Student: The target is A-type ATP synthase subunit F: MVNIAVLGPNEFTVGFQLAGVKETIEVSPEPLKDIEELKKRKDIGIVVVDEKIIESLQEHEREQIEDSVDPVFIPLSTKVEQDSLKRLIKKSIGVELWS

The starting nanobody is: EVQLVESGGGLVQPGGSLRLSCAASGFPILRFAMSWVRQAPGKGLEWIGRINILGDISYNPSLKSLVTISRDNSKNTLYLQMNSLRAEDTATYYCARESLPSIILPPNYLSNLKYWGQGTTVTVSS

Computed backbone of the complex, before any changes:
């Protein structure tokens, strides 16, 4: 059993909350610590992350995210079409991304 | 460790068909955007197409009628089907994985490709 979590500023996470995602986490001033805490969660397999957070990291910090396959980190922007967002959530809940 | 191993290349006659495979290990291919890229002798890299984590496929418009990308999650393998091959399709064909999972096709189709296979060579000749 695997859950989805969302990491980002409030304006990013609220859209996922409205779409029914339970694990939405507002990013702290130290995003790398937030990411490291999420990597420790055994019940989370997908972390959707505001791509601006990824862009703010140094290259060696970004590698920690790129090397993670459980959980996998998916950068999204506010420019992602609503249909694509719904499809991502549906595939994540339906475990299609896990098989 | 992330590994990509292409196979299925070889000599084929003009007008023929060939299916290339890219066996992935160290990551599940369903969770990352994957691309096929080729390099003809003496030429630069040419992007062929991409499948994203939602299964949306984008093709190089000049190659779209000749190629089909698919994947098989149970085998963790990406495929490139090529039809009606011509001499100018002679190239080394690579599969590659983007650094992070992504949905949107980047403006530079090659810029986010971090992990590459060794390539498999296709020769189209009489």
């Amino acid at each position: 059993m695997v859950n989805i979590a969302v990491l980002g500023p409030n304006e990013f996470t609220v859209g996922f909350q409205l779409a029914g995602v339970k694990e939405t986490i507002e990013v702290s001033p130290e995003p790398l610590k937030d990411i490291e805490e999420l990597k420790k969660r055994k019940d989370i397999g997908i972390v959707v992350v505001d791509e601006k957070i990824i862009e703010s990291l140094q290259e060696h910090e970004r590698e920690q995210i790129e090397d993670s396959v459980d959980p996998v980190f998916i950068p999204l922007s506010t420019k992602v079409e609503q249909d694509s967002l719904k499809r991502l959530i549906k595939k994540s809940i339906g475990v299609e991304l896990w098989s | 460790e992330v590994q990509l191993v292409e196979s299925g290349g070889g000599l084929v006659q003009p007008g023929g068909s060939l299916r290339l495979s890219c066996a992935a290990s160290g990551f599940p291919i369903l969770r990352f955007a994957m691309s096929w890229v080729r390099q003809a002798p003496g030429k630069g890299l040419e992007w062929i197409g991409r499948i994203n984590i939602l299964g949306d496929i984008s093709y190089n418009p000049s190659l779209k009628s000749l190629v089909t990308i698919s994947r098989d999650n149970s085998k963790n393998t990406l495929y490139l089907q090529m039809n009606s091959l011509r001499a100018e399709d002679t190239a080394t064909y690579y599969c590659a994985r983007e650094s992070l999972p992504s949905i949107i096709l980047p403006p530079n189709y090659l810029s986010n490709l971090k992990y590459w296979g060794q390539g498999t060579t296709v020769t189209v000749s009489s």

Tutor: All the structures and binding effects we discuss are computed predictions, not measurements.

Student: Numbering each chain sequentially, what do the binder's CDR3 replacements S99A, I104E and N108D do?

Tutor: Predicted affinity rises, and this candidate becomes the current lead. The starting nanobody has no reliable placement on the target. Now its A99 rests against target E66, while its E104 hydrogen-bonds to target S77, backbone included, and touches V80. Binder D108 finds no lasting partner. Glutamate can accept hydrogen bonds that an isoleucine side chain cannot, which may help, but the three replacements share the credit.

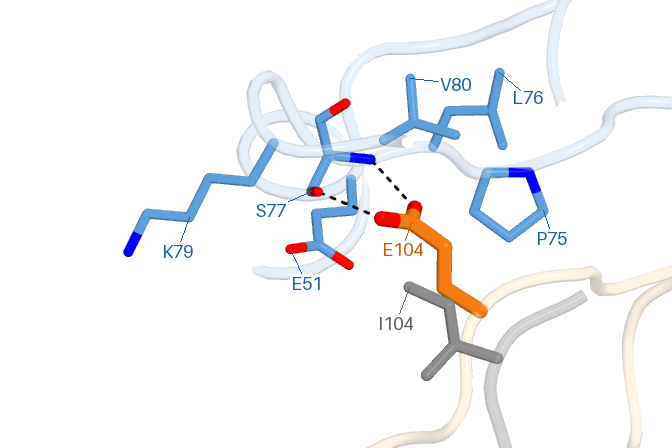
Binder I104E near target S77 and V80, with the old side chain gray, the new one orange and target residues blue. The close-ups each come from a single predicted structure, whose polar contacts are dashed; the text follows the consensus of the predictions, so the two can differ.

Student: What about D56A in CDR2, with A99N and K114H in CDR3?

Tutor: The modelled interaction gets much weaker, and no dependable pose remains. In the current lead, binder D56 forms a salt bridge with target R87, and binder K114 forms one with target E66. Alanine has no charge and histidine is mostly neutral, so both bridges are probably lost. Asparagine may also crowd the spot where A99 meets E66.

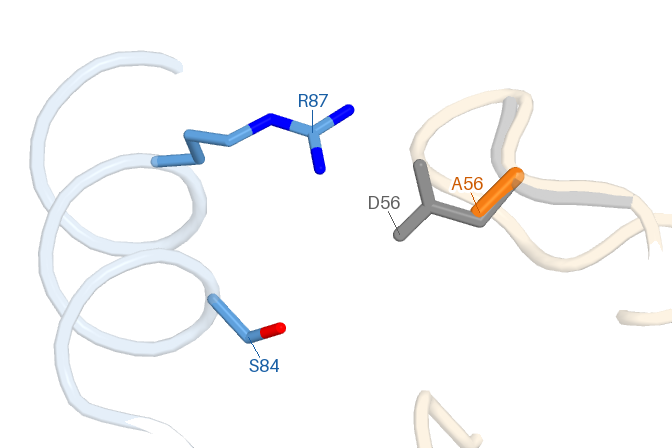
Binder D56A laid onto the lead's pose, beside target S84 and R87.

Student: How does R31V in CDR1 fare?

Tutor: Predicted affinity stays about level, so the lead is unchanged. Arginine lies against target W98, whereas valine meets target V72. Binder P28 picks up W98, and binder L100 loses target I54. These gains and losses appear to cancel.

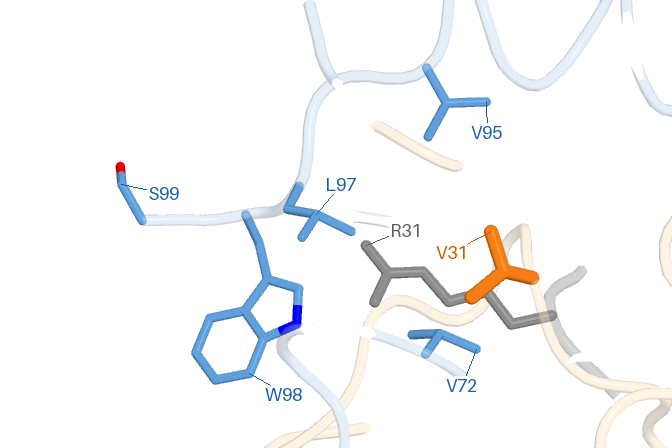
Binder R31V with target V72, L97 and W98.

Student: And I103M in CDR3?

Tutor: The modelled interaction is about as strong as before, and the lead keeps I103. Isoleucine nestles against target L76 and L88; methionine keeps both and also reaches V80. Either hydrophobic side chain seems to suit this patch, and the added contact brings no evident benefit.

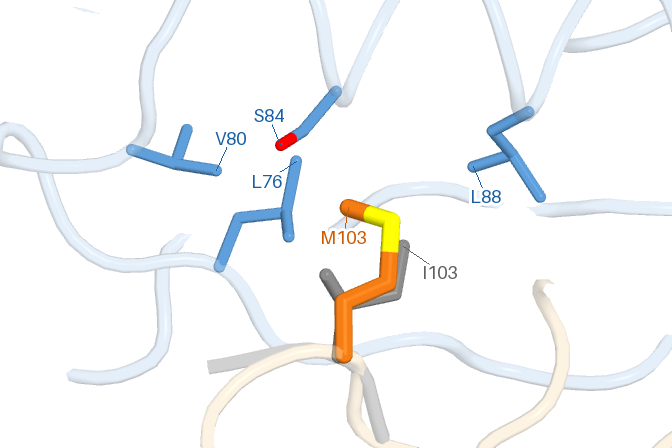
Binder I103M among target L76, V80 and L88.

Student: What happens with D56M and E104L together?

Tutor: Predicted affinity falls sharply, and the candidate cannot be placed with confidence. Both replacements exchange a carboxylate for a nonpolar group. Methionine cannot form the salt bridge to target R87, and a leucine side chain cannot hydrogen-bond to target S77. Either loss, or both, could be responsible.

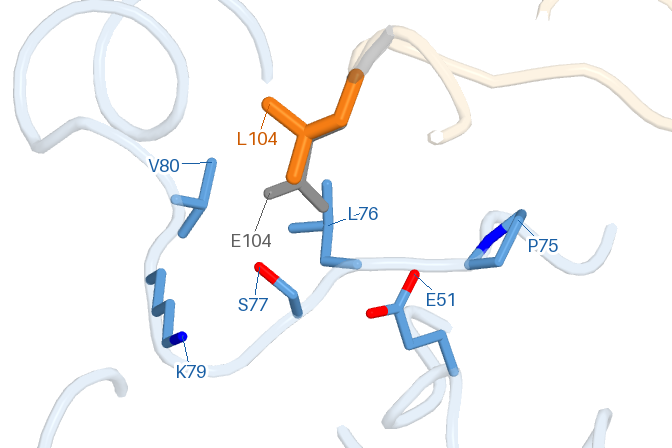
Binder E104L laid onto the lead's pose, near target S77 and V80.

Student: Suppose CDR3 takes L100D and P101D.

Tutor: That makes the modelled interaction far weaker, with no trustworthy pose. In the lead, binder L100 sits among target I54, I65, E66 and P75, and binder P101 lies on the target's strand at V72 and I74. Burying charges on this largely hydrophobic surface is likely to be costly, especially beside the acidic E66. Removing proline may also loosen the loop.

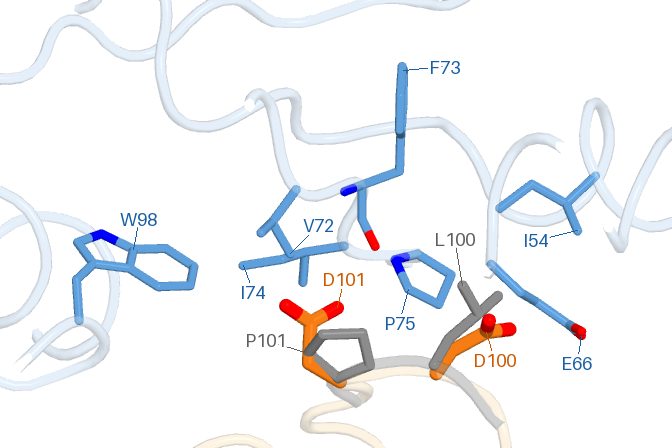
Binder L100D and P101D laid onto the lead's pose, with target I54, E66, V72, I74 and P75.

Student: What does S111K in CDR3 do?

Tutor: It raises predicted affinity, and K111 joins the current lead. Neither the serine nor the lysine is in steady contact with the target, so the contacts do not explain the gain.

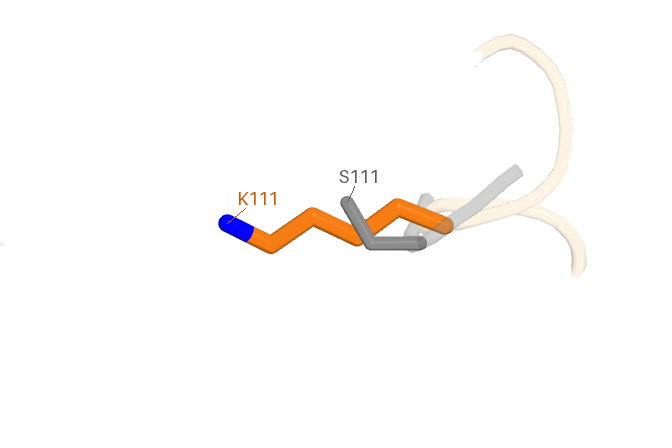
Binder S111K, with no target residue close enough to draw.

Student: How about L30K in CDR1 with L100F in CDR3?

Tutor: There is little change in predicted affinity, and neither replacement is kept. Binder position 30 trades a contact with target L97 for a hydrogen bond to the backbone of target S99. Phenylalanine at 100 touches the same target residues as leucine, suggesting room for a larger hydrophobic group. Elsewhere, binder L54 loses target L88, and binder P101 loses target F73.

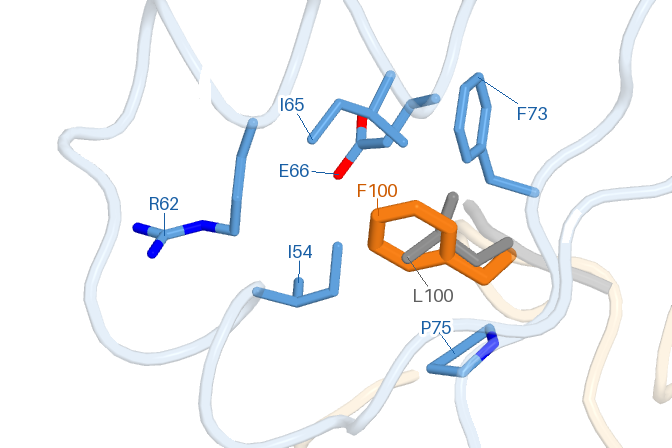
Binder L100F among target I54, I65, E66 and P75.

Student: And if L30K comes with E104S instead?

Tutor: Predicted affinity falls, so the lead stands. Binder position 30 gives up target L97, this time without a new partner. Serine at 104 loses glutamate's hydrogen bonds to target S77 and its contact with V80, presumably because it is too short. It also removes a negative charge near target E51, but any relief is insufficient. Since L30K is tolerated in the previous candidate, E104S is the likelier cause, though it is not tested alone.

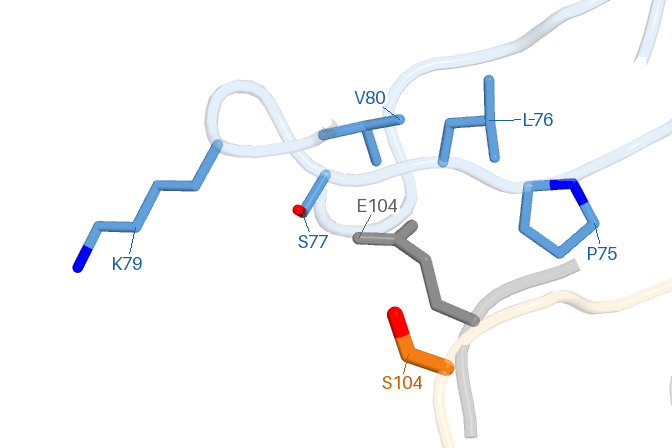
Binder E104S near target L76, S77 and V80.

Student: What comes of R97K in CDR3?

Tutor: The modelled interaction holds roughly steady, and the lead retains R97. Arginine only grazes target D67, and lysine makes no persistent contact, so there seems to be little at stake.

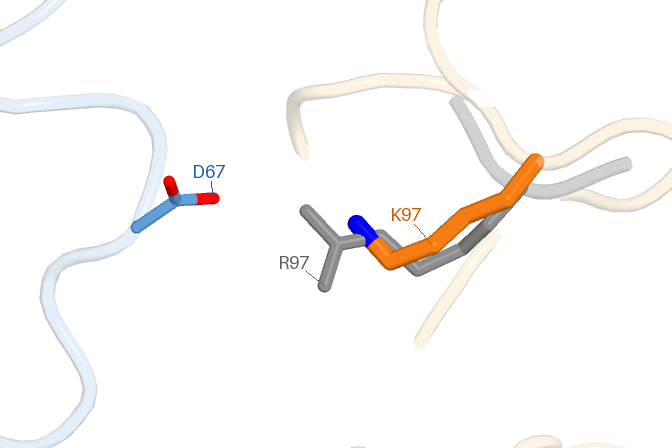
Binder R97K beside target D67.

Student: What about P28D in CDR1 and Y109P in CDR3?

Tutor: Predicted affinity rises greatly, and both replacements enter the current lead. Neither position touches the target consistently, before or after, and binder P101 even loses its contact with target F73, so the contacts leave this unexplained. Removing one proline and adding another could alter the shapes the loops prefer, but that is conjecture, and the two effects cannot be separated here.

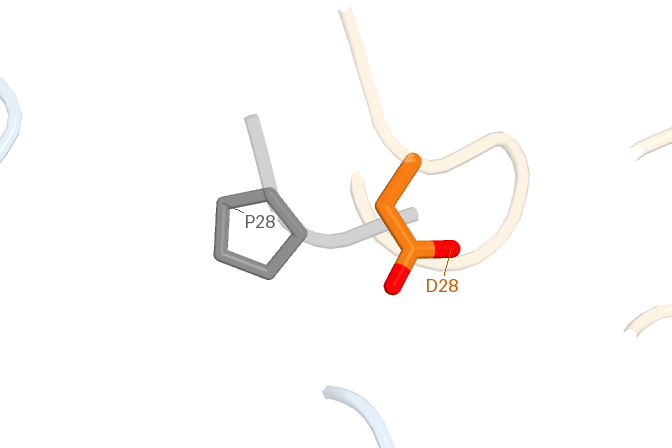
Binder P28D, with no target residue near enough to show.

Student: How does the binder respond to I53R in CDR2?

Tutor: Its modelled interaction becomes much weaker, and its placement turns uncertain. Binder I53 rests on target I74, a hydrophobic strand residue. Arginine is longer and charged, so it probably fits this surface poorly. As the only replacement in the candidate, it accounts for the loss.

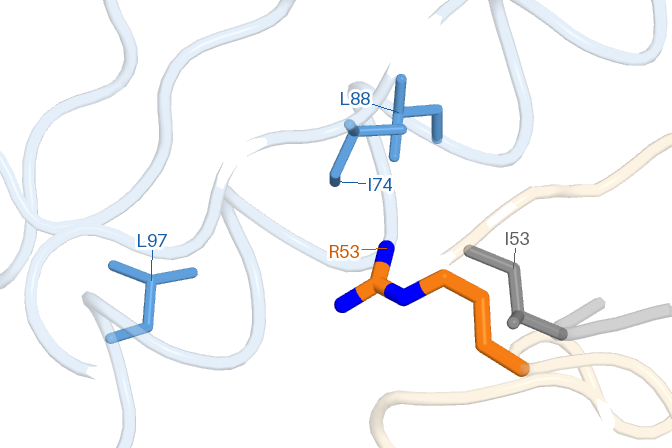
Binder I53R with target I74, L88 and L97.

Student: And A99K with P101L in CDR3?

Tutor: A large fall in predicted affinity follows, with no convincing pose. In the lead, binder A99 touches target E66 and binder P101 touches target V72. Lysine might look like a partner for E66, but it may not fit where alanine does. Leucine stays hydrophobic yet gives up proline's backbone constraint. Either could disturb the loop.

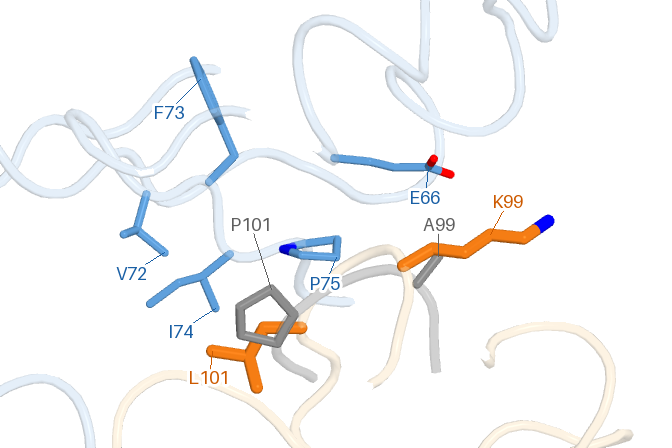
Binder P101L and A99K near target E66, V72 and I74.

Student: What do D56Y and L100V give?

Tutor: They give a far weaker modelled interaction and no settled pose. Tyrosine lacks the charge that pairs binder D56 with target R87. Valine is shorter than leucine and may not fill the space among target I54, I65, E66 and P75. How the loss divides between them is unknown.

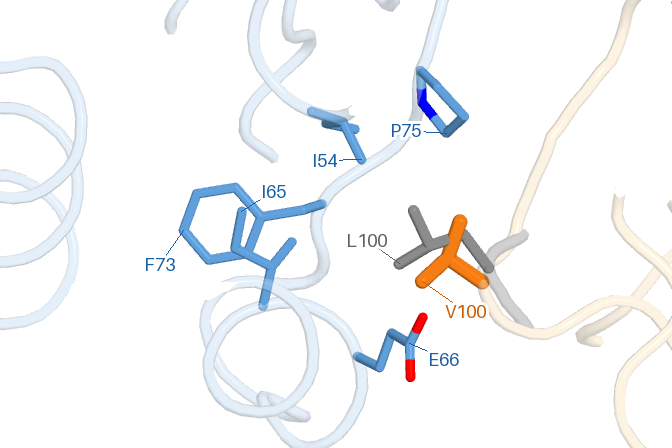
Binder L100V laid onto the lead's pose, among target I54, I65, E66 and P75.

Student: What is the effect of S102M in CDR3?

Tutor: Predicted affinity falls, and the lead keeps S102. Serine only brushes target P75, while methionine packs against it, and CDR1 gains contacts with target V69 and V72. However, binder I103 loses target L88, and binder E104 loses its hydrogen bond to the backbone of target S77, along with its closeness to E51. The extra bulk seems to shift the binder away from more useful contacts.

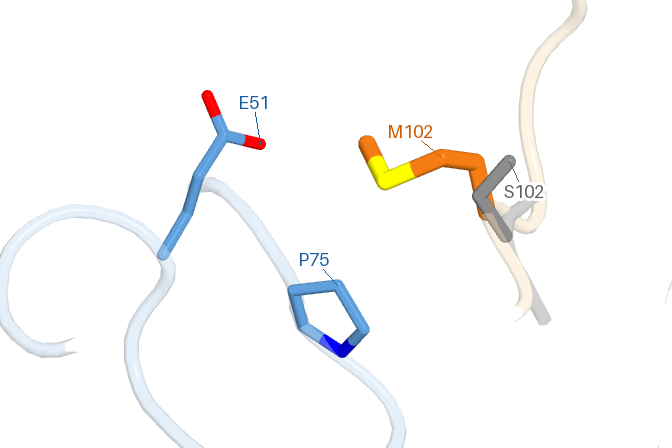
Binder S102M beside target E51 and P75.

Student: How do D28P, A99S and E104S fare together?

Tutor: The modelled interaction weakens greatly, so none is carried forward. Binder position 28 remains without a steady partner, and serine at 99 still touches target E66. Serine at 104 loses all of glutamate's contacts with target L76, S77 and V80, hydrogen bonds included. Binder L100 also loses target I54, although binder L30 and R31 gain contacts with target L97. E104S plausibly contributes, but the other two replacements each undo part of an earlier improvement and may matter too.

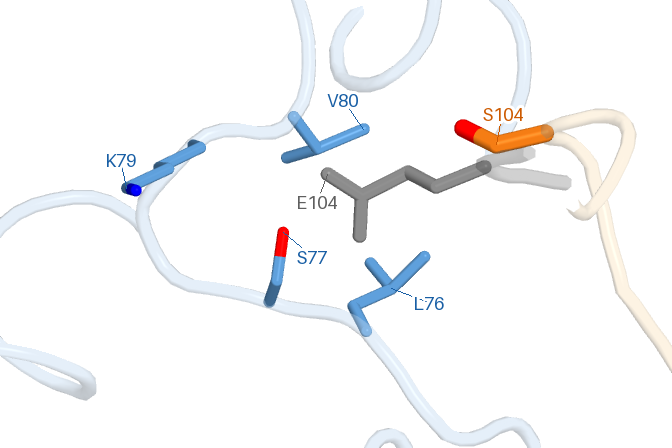
Binder E104S with target L76, S77, K79 and V80.

Student: What happens when CDR2 takes L54V and D56K?

Tutor: Predicted affinity falls steeply and no reliable pose emerges, so the current lead stands. In the lead, binder L54 lies along a target helix, touching S84, R87 and K91 and making a backbone hydrogen bond to R87, while binder D56 forms its salt bridge with that same arginine. The shorter valine may not reach as well, and lysine would put a positive charge opposite R87, turning attraction into repulsion. Every candidate that replaces D56 fares much worse, though each also carries another replacement.

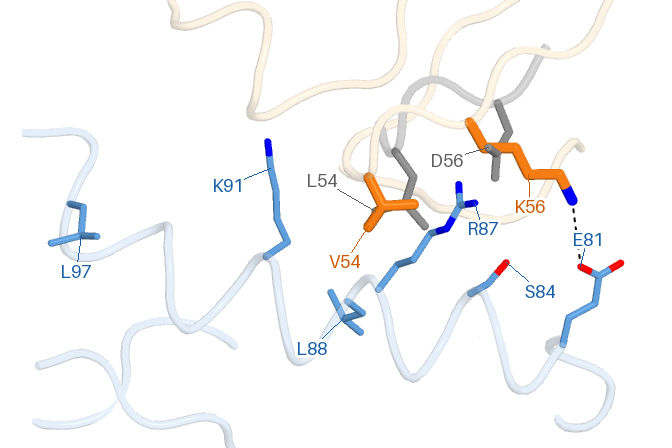
Binder L54V and D56K near target S84, R87, L88 and K91.

Student: Which design comes out best overall?

Tutor: The current lead, carrying P28D, S99A, I104E, N108D, Y109P and S111K. Its predicted affinity is far above that of the starting nanobody, and its interface is modelled with moderate confidence.

Its sequence is: EVQLVESGGGLVQPGGSLRLSCAASGFDILRFAMSWVRQAPGKGLEWIGRINILGDISYNPSLKSLVTISRDNSKNTLYLQMNSLRAEDTATYYCAREALPSIELPPDPLKNLKYWGQGTTVTVSS

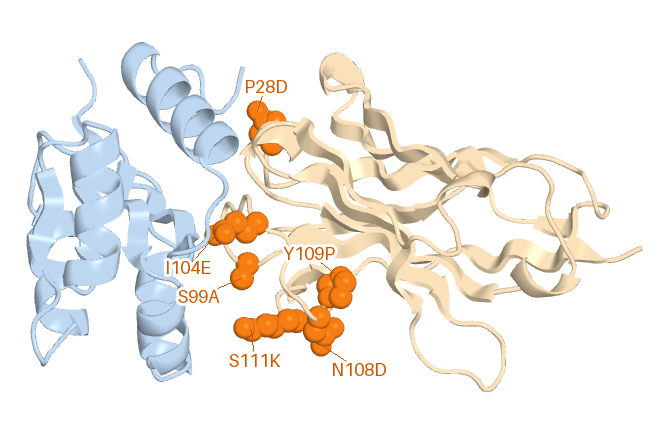
The final complex, with the target pale blue, the binder pale orange and side chains that differ from the start as orange spheres.

Student: So what does this target want from a binder?

Tutor: The predictions favor a hydrophobic center supported by polar contacts. Binder I53 and P101 cover the target's strand at I74 and V72, and binder L54 rests on the target's helix at S84, R87 and K91. Binder position 100 suits leucine or phenylalanine against target I54, I65, E66 and P75, and position 103 suits isoleucine or methionine against target L76 and L88.

Among the polar contacts, they favor binder D56 opposite target R87, binder K114 opposite target E66, and a glutamate at 104 that reaches the target's loop at S77 and V80. Small side chains appear best at binder 99 and 102. Much of this is inferred from combined replacements. Binder D28, P109 and K111 appear worth keeping too, although they make no steady contact.

The predictions argue against putting charge at binder 53, 100 or 101, adding bulk at 99 or 102, and removing the acid at 56 or 104.